A binder for this site on a YwqK family antitoxin from Flavobacteriales had to cover a strand surface rich in aromatic side chains while accommodating the lysines, arginines and aspartates of the surrounding loops. All structures and binding effects described here were model predictions, and none was an experimental finding.

Target sequence: MSYSYHSYHKVITAFIFLAWGVFHFVIKEDNKFEYNNGQKKRSGSVKENKNNGIWTWYYDNGVKNMEGNFINGKREGKWITWDTVGNKIIECEYINDQLNGEYILWNSNKEITQKMIYKNDYPI

Starting 68-residue minibinder: MIIEILIFIARFLLKILKILRDLVDNSGSSGSGDIASQELDELIFQLDFFIPQLFFEKAKEEEKKKKQ

In silico complex, binder last:
């Protein structure tokens, strides 16, 4: 089965329903900035209604979940993701919100399990 | 195969979410209303986690075929 649904208007309709579903999911669920124990879920700055500078996400135990830089709301530079005990699991690079550079995975034994090189969101 | 279809669908969804995030960011702010933009960023992050796993699985499948 190819990715075609027979016509462009069906694809456009699916896109509209997808956008509608994502919009309602985001709006409906969570307007809290903290876990129930008071721990912040995320921390960072906003400039002109866009994320700017270093942003950090946290687990509810205070350990960093993810951290990286934004420029004008777009990811730029190195981004790191950790597990709940502080072991690095992903290290990757972005240019203008696209994966570009090394994408590195670690296992729980702090060993690199895989590397990929990305160019504009696609592995090369 | 099925992996390639999943990669295509996931990459398409990622592009849509980035477009939606940009639309929300450019619509102006309400005070506490930046939650929608941040929730979209979290979905984008999950797809950026998921898609490389699919590419790794695709690479494993291709390696298996060469050993046969």
């Amino acid at each position: 089965m190819s990715y075609s649904y027979h016509s462009y208007h069906k694809v456009i309709t699916a896109f509209i329903f997808l956008a509608w579903g994502v919009f309602h999911f985001v709006i409906k669920e969570d307007n809290k900035f903290e876990y129930n124990n008071g721990q912040k879920k995320r921390s960072g700055s906003v400039k002109e209604n866009k994320n700017n500078g270093i942003w950090t996400w946290y687990y509810d135990n205070g350990v960093k979940n993810m951290e990286g830089n934004f420029i004008n709301g777009k990811r730029e530079g190195k981004w790191i993701t950790w597990d709940t005990v502080g072991n690095k699991i992903i290290e990757c690079e972005y240019i203008n919100d696209q994966l570009n550079g090394e994408y590195i995975l670690w296992n729980s034994n702090k060993e690199i399990t895989q590397k990929m090189i990305y160019k504009n969101d696609y592995p090369i | 195969m099925i992996i390639e279809i999943l990669i295509f669908i996931a990459r398409f969804l990622l592009k849509i979410l980035k477009i939606l995030r940009d639309l929300v960011d450019n619509s102006g702010s309400s005070g506490s209303g930046d939650i929608a933009s941040q929730e979209l960023d979290e979905l984008i992050f999950q797809l950026d986690f998921f898609i490389p796993q699919l590419f790794f699985e695709k690479a494993k499948e291709e390696e298996k075929k060469k050993k046969q």

The binder's first helix initially formed salt bridges with the target's Lys74, Asp97 and Asp121, while its second laid phenylalanines against the strands. Each variant carried two binder mutations and was compared with the incumbent, the best design so far.

Glu39 to Ile with Phe45 to Tyr was predicted to be damaging. Phe45 had packed against the target's Trp57, Met66, Arg75 and Trp79; tyrosine kept only the first two, and the pose shifted. Its hydroxyl may have suited this pocket poorly, although Ile39 also gave up glutamate's faint contacts.

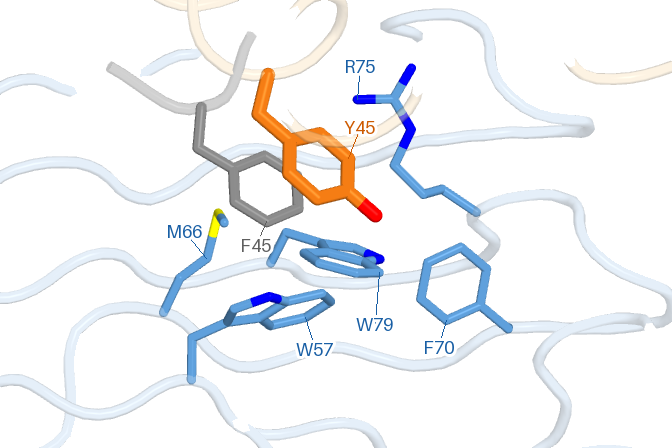
Phe45 to Tyr near the target's Trp57, Met66, Arg75 and Trp79, with the old side chain gray, the new one orange and target residues blue. In every panel, a dashed line is a polar contact in that particular model; the description keeps to bonds found in a majority of the models.

Asp25 to Glu with Phe49 to Tyr was expected to give a stronger binder, and became the incumbent. In the first helix, the longer Glu25 packed against the target's Lys50, where aspartate had made a backbone hydrogen bond with Asn49. Tyr49 retained phenylalanine's contact with the target's Ile90. Either mutation could have been responsible.

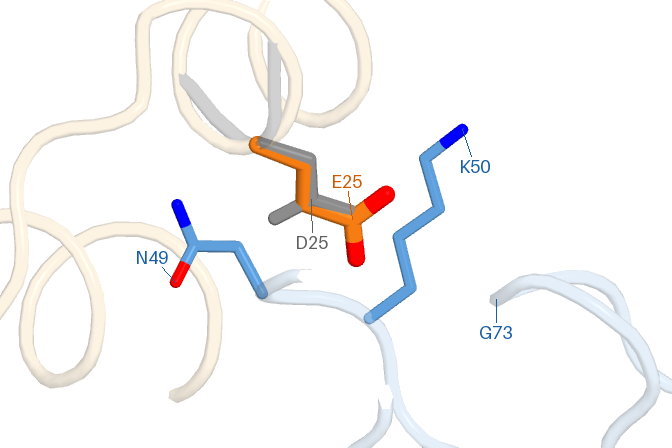
Asp25 to Glu by the target's Asn49 and Lys50, with the old binder laid onto the new pose.

With Glu39 to Ile and Phe50 to Arg, the modelled interface deteriorated. Glu39 had been resting against the target's Lys32, and Phe50 had grazed its Ala14; neither replacement found a lasting partner. Removing an acid beside lysine and adding a charge beside a nonpolar helix were both plausible costs.

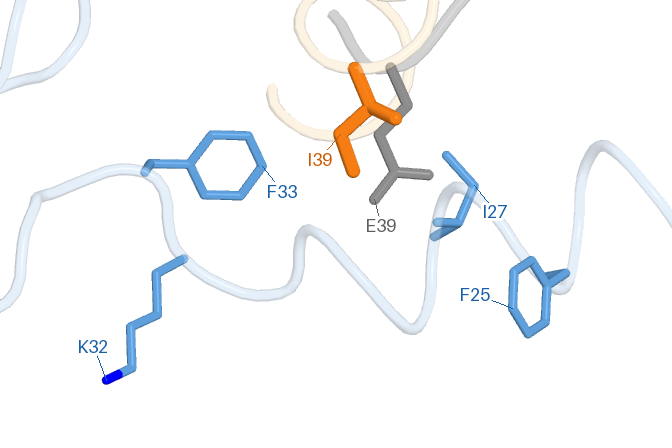
Glu39 to Ile near the target's Phe25 and Lys32.

Ala36 to Leu with Phe55 to Glu was predicted to boost binding, and both were kept. Position 36 made no stable contact either way. Glu55, late in the second helix, preserved packing on the target's Met116 and Pro123 and traded Tyr122 for a hydrogen bond to Tyr118, suggesting that this edge welcomed a polar group.

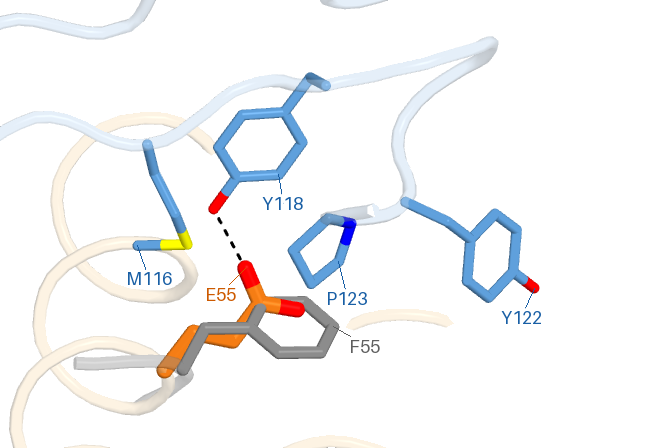
Phe55 to Glu among the target's Met116, Tyr118, Tyr122 and Pro123.

The variant with Asp34 to Gln and Asp41 to Asn was more likely to bind, by the model, and took over as incumbent. Gln34 settled against the target's Val46, which aspartate had only brushed, while Asn41 lost a hydrogen bond to its Asn51. Better packing or reduced negative charge may have outweighed that loss.

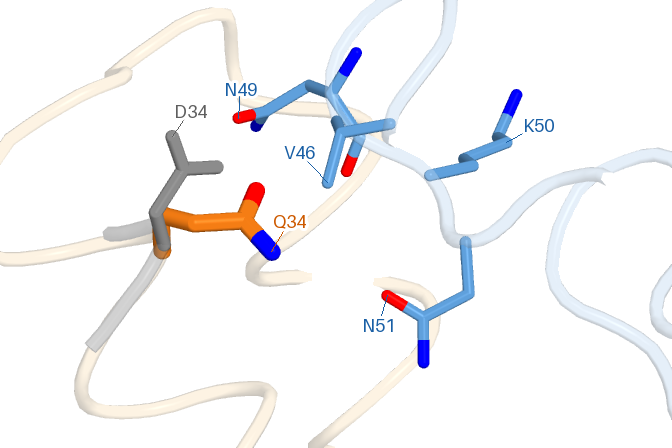
Asp34 to Gln beside the target's Val46 and Asn49.

Glu25 to Gln with Ser29 to Gly was predicted to be tolerated, leaving the incumbent in place. Gln25 reproduced glutamate's contacts with the target's Asn49 and Lys50, so the charge appeared dispensable. Gly29, in the binder's loop, lost a backbone hydrogen bond to that same asparagine.

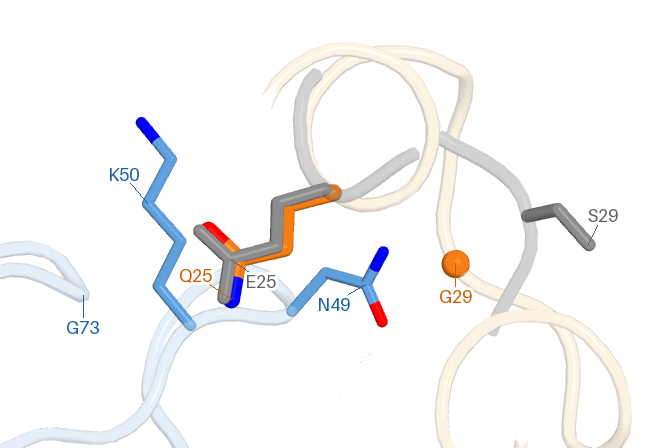
Glu25 to Gln and Ser29 to Gly near the target's Asn49 and Lys50.

Lys18 to Ile with Glu39 to Lys was expected to make a weaker binder. Ile18 forfeited a salt bridge to the target's Asp121 and a hydrogen bond to its Asp97 backbone. Lys39 found new contacts but abandoned salt bridges with the target's Lys28 and Lys32. Both mutations broke complementary charge pairs, the likely cause.

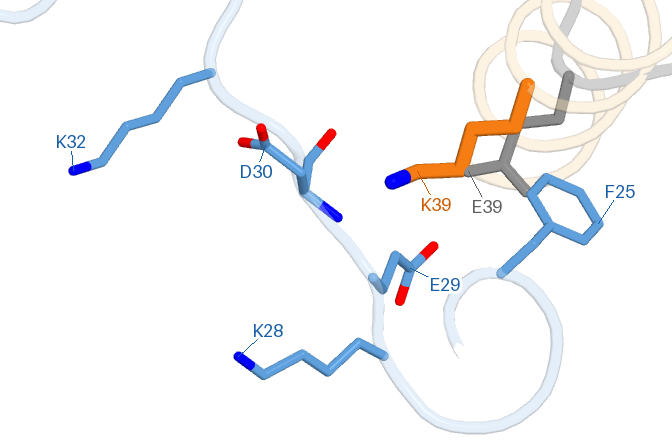
Glu39 to Lys near the target's Lys28, Asp30 and Lys32.

Phe45 to Val with Phe56 to Asn was predicted to diminish binding sharply. Valine reached only the target's Met66, losing Trp57, Phe70 and Arg75. Asn56 still touched the target's Gln114 and Met116, but with a smaller, polar side chain. Lost hydrophobic burial at either position could have explained the drop.

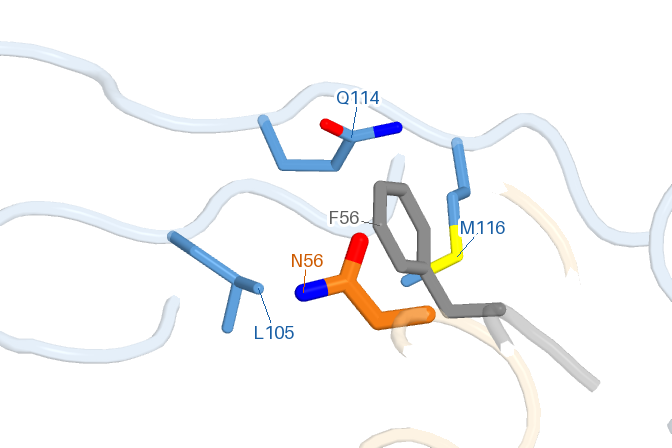
Phe56 to Asn by the target's Leu105, Gln114 and Met116.

Ser29 to Gly with Pro52 to Val left predicted binding about level and was not adopted. Valine sat against the target's Tyr103 and Tyr118 as proline had, so a compact nonpolar residue seemed sufficient. Gly29 again let go of its backbone hydrogen bond.

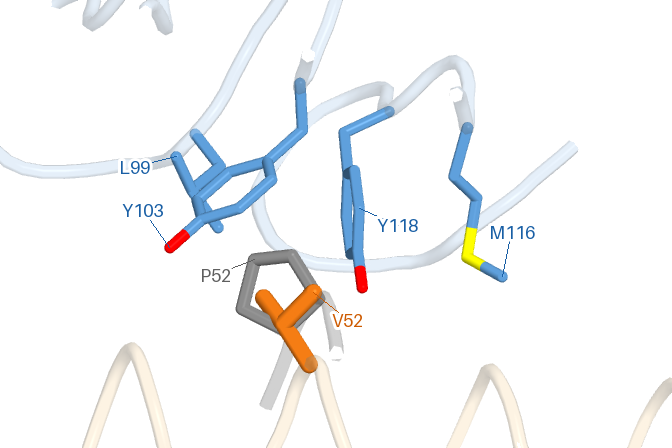
Pro52 to Val against the target's Tyr103 and Tyr118.

Ser30 to Ala with Ile44 to Trp was far less likely to bind, by the model. Position 30 remained marginal, while tryptophan pressed on the target's Arg75 and Asp97, where isoleucine had only skimmed Arg75. The added contacts did not explain the decline, though the bulky ring may have crowded these charged residues.

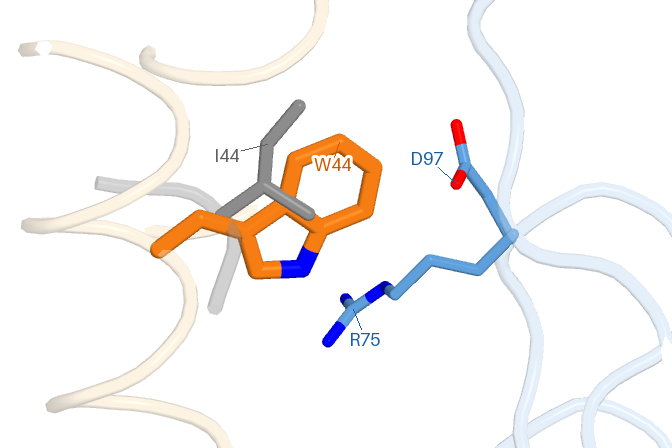
Ile44 to Trp beside the target's Arg75 and Asp97.

Leu14 to Lys with Ala59 to Arg was predicted to be advantageous, and this variant became the incumbent. Lys14 turned a glancing contact with the target's Asp121 into a salt bridge. Arg59 reached its Met116 and hydrogen-bonded to the Ile124 backbone, where alanine had made no steady contact. Both long side chains gained polar partners, so either could have helped.

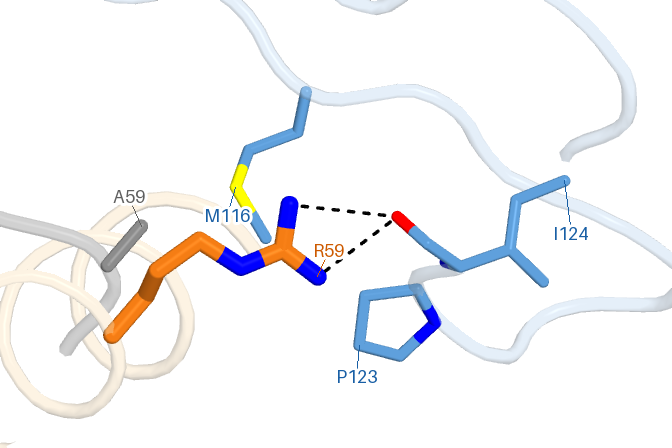
Ala59 to Arg near the target's Met116, Pro123 and Ile124.

Ser32 to Ala with Phe56 to Ile was predicted to be tolerated but was not retained. Position 32 stayed clear of the target. Ile56 kept the target's Gln114 and Met116 and added Leu105, implying that an aromatic ring was unnecessary there.

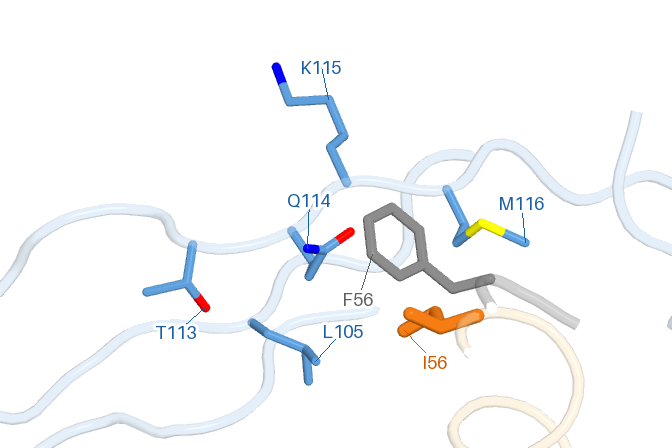
Phe56 to Ile against the target's Leu105, Gln114 and Met116.

After Leu20 to Gln and Ile35 to Glu, the modelled interface was about as good as before, and the incumbent stood. Position 20 had no partner in either form. Glu35 kept its packing on the target's Lys32 and added a salt bridge to Arg42, perhaps offset by the cost of shedding water.

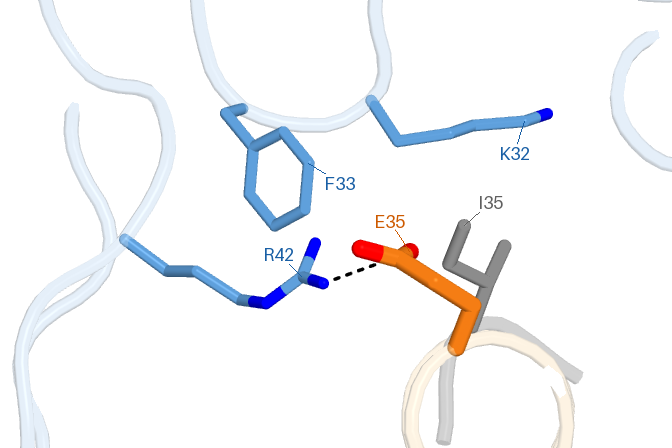
Ile35 to Glu near the target's Lys32 and Arg42.

Gly28 to Ala with Gln38 to Leu was predicted to be neutral and was set aside. Leu38 preserved packing on the target's Arg42 and Trp55 without glutamine's hydrogen bond to Asn51. In the binder's loop, Ala28 took over Ser29's backbone bond to the target's Asn49.

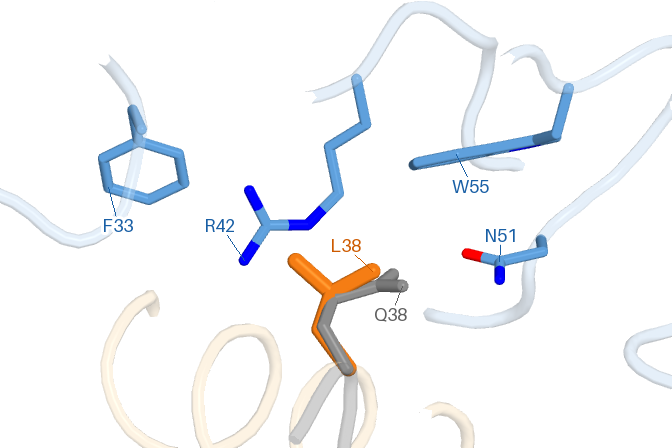
Gln38 to Leu by the target's Arg42, Asn51 and Trp55.

Ile19 to Glu with Pro52 to Val was about as likely to bind as the incumbent, by the model, and did not replace it. Position 19 lay off the interface, and valine once more matched proline's contacts with the two target tyrosines.

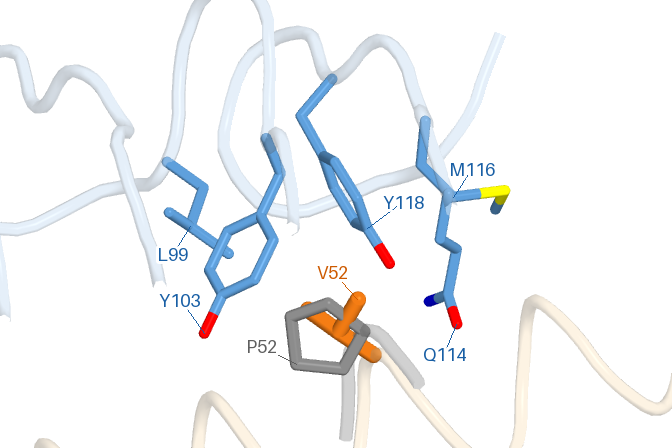
Pro52 to Val near the target's Tyr103 and Tyr118.

Leu20 to Gln with Leu23 to Ala made no appreciable difference to predicted binding, so the incumbent remained. Neither first-helix position engaged the target before or after.

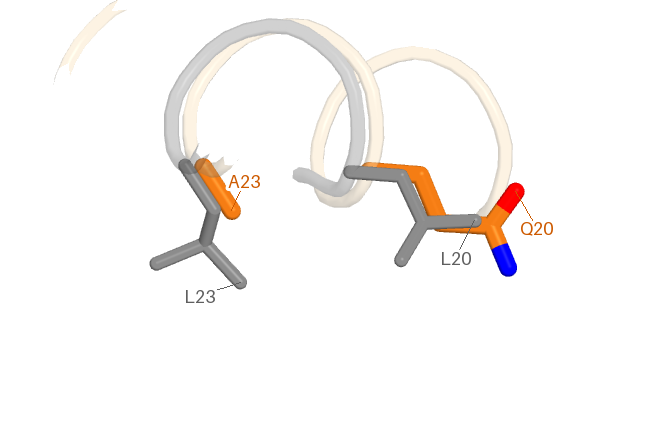
Leu20 to Gln and Leu23 to Ala, with no target residue close enough to draw.

Ile19 to Glu with Ser32 to Ala was predicted to be tolerated, without displacing the incumbent. Neither position held a stable contact, although the binder's Leu40 and Leu43 lost some packing on the target's helix.

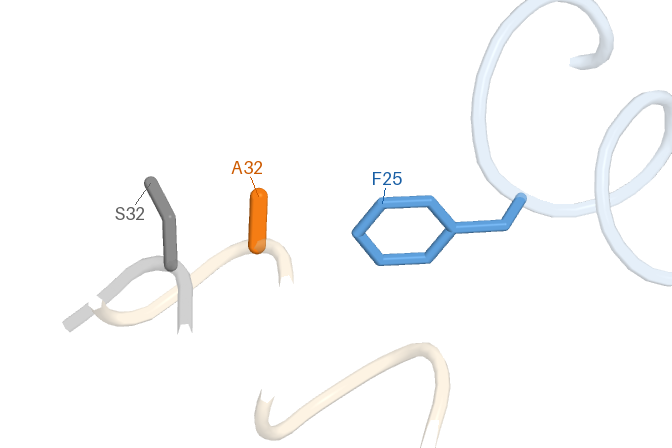
Ser32 to Ala near the target's Phe25.

For Ser30 to Leu with Asp48 to Glu, the modelled interface deteriorated. Leu30 lost serine's faint contact. Glu48 still bonded to the target's Arg75 and Tyr94, but the backbone hydrogen bond with Tyr103 disappeared, as did contacts of the binder's Gln53, Glu57 and Arg59. The extra methylene may have nudged the helix outward.

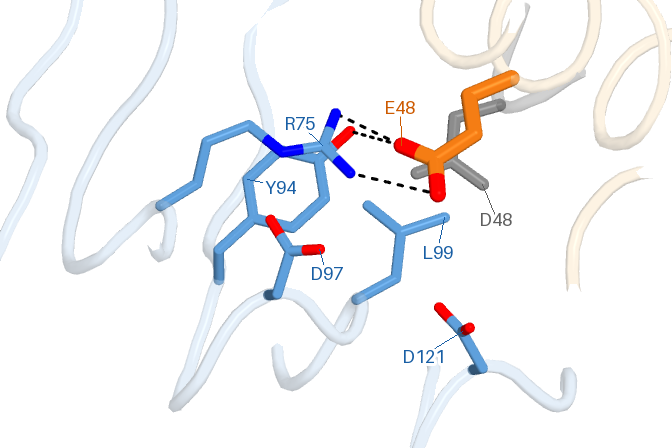
Asp48 to Glu among the target's Arg75, Tyr94 and Asp121.

Ile2 to Val with Phe50 to Leu left expected binding essentially unchanged and was not kept. Position 2 stayed out of contact. Leu50 held the target's Ala14 and exchanged Phe17 for Leu18, consistent with a patch that accepted different hydrophobic shapes.

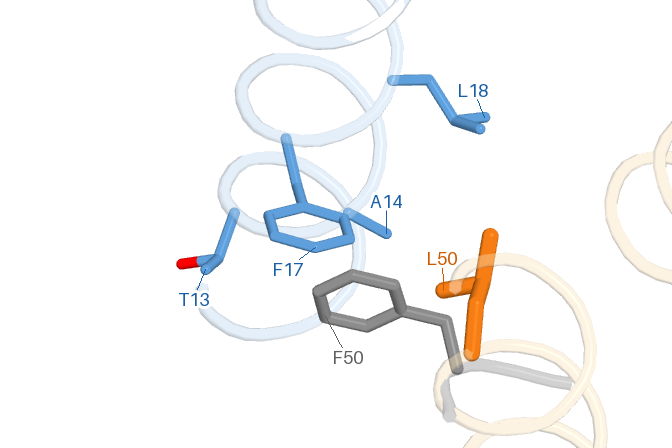
Phe50 to Leu against the target's Ala14, Phe17 and Leu18.

The best design overall carried Leu14 to Lys, Asp25 to Glu, Asp34 to Gln, Ala36 to Leu, Asp41 to Asn, Phe49 to Tyr, Phe55 to Glu and Ala59 to Arg. It was expected to be a much stronger binder than the starting design, with a confidently modelled interface.

Final sequence: MIIEILIFIARFLKKILKILRDLVENSGSSGSGQILSQELNELIFQLDYFIPQLEFEKRKEEEKKKKQ

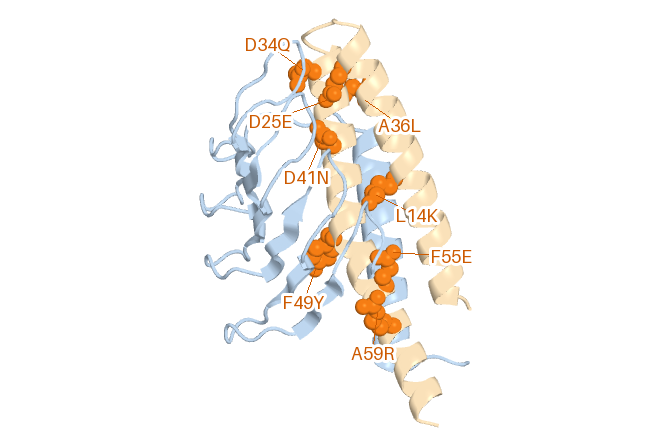
The final complex, with the target pale blue, the binder pale orange and side chains that differ from the start as orange spheres.

With the caution that mutations always came in pairs, the predictions favored a hydrophobic center on the binder's second helix: phenylalanine at 45 for the pocket around the target's Trp57 and Met66, phenylalanine or leucine at 50, proline or valine at 52, and phenylalanine or isoleucine at 56. Around it they favored matched polar groups: lysines at 14 and 18 for the target's Asp121, glutamate at 39 for its Lys28 and Lys32, aspartate at 48 for its Arg75 and Tyr94, glutamate at 55 for its Tyr118, and arginine at 59 for its Ile124 backbone. Binder positions 2, 19, 20, 23 and 32 accepted the replacements tried. The changes to avoid, by the model, were tyrosine or valine at 45, tryptophan at 44, a longer acid at 48, arginine at 50, asparagine at 56, and loss of the charge pairs at 18 and 39.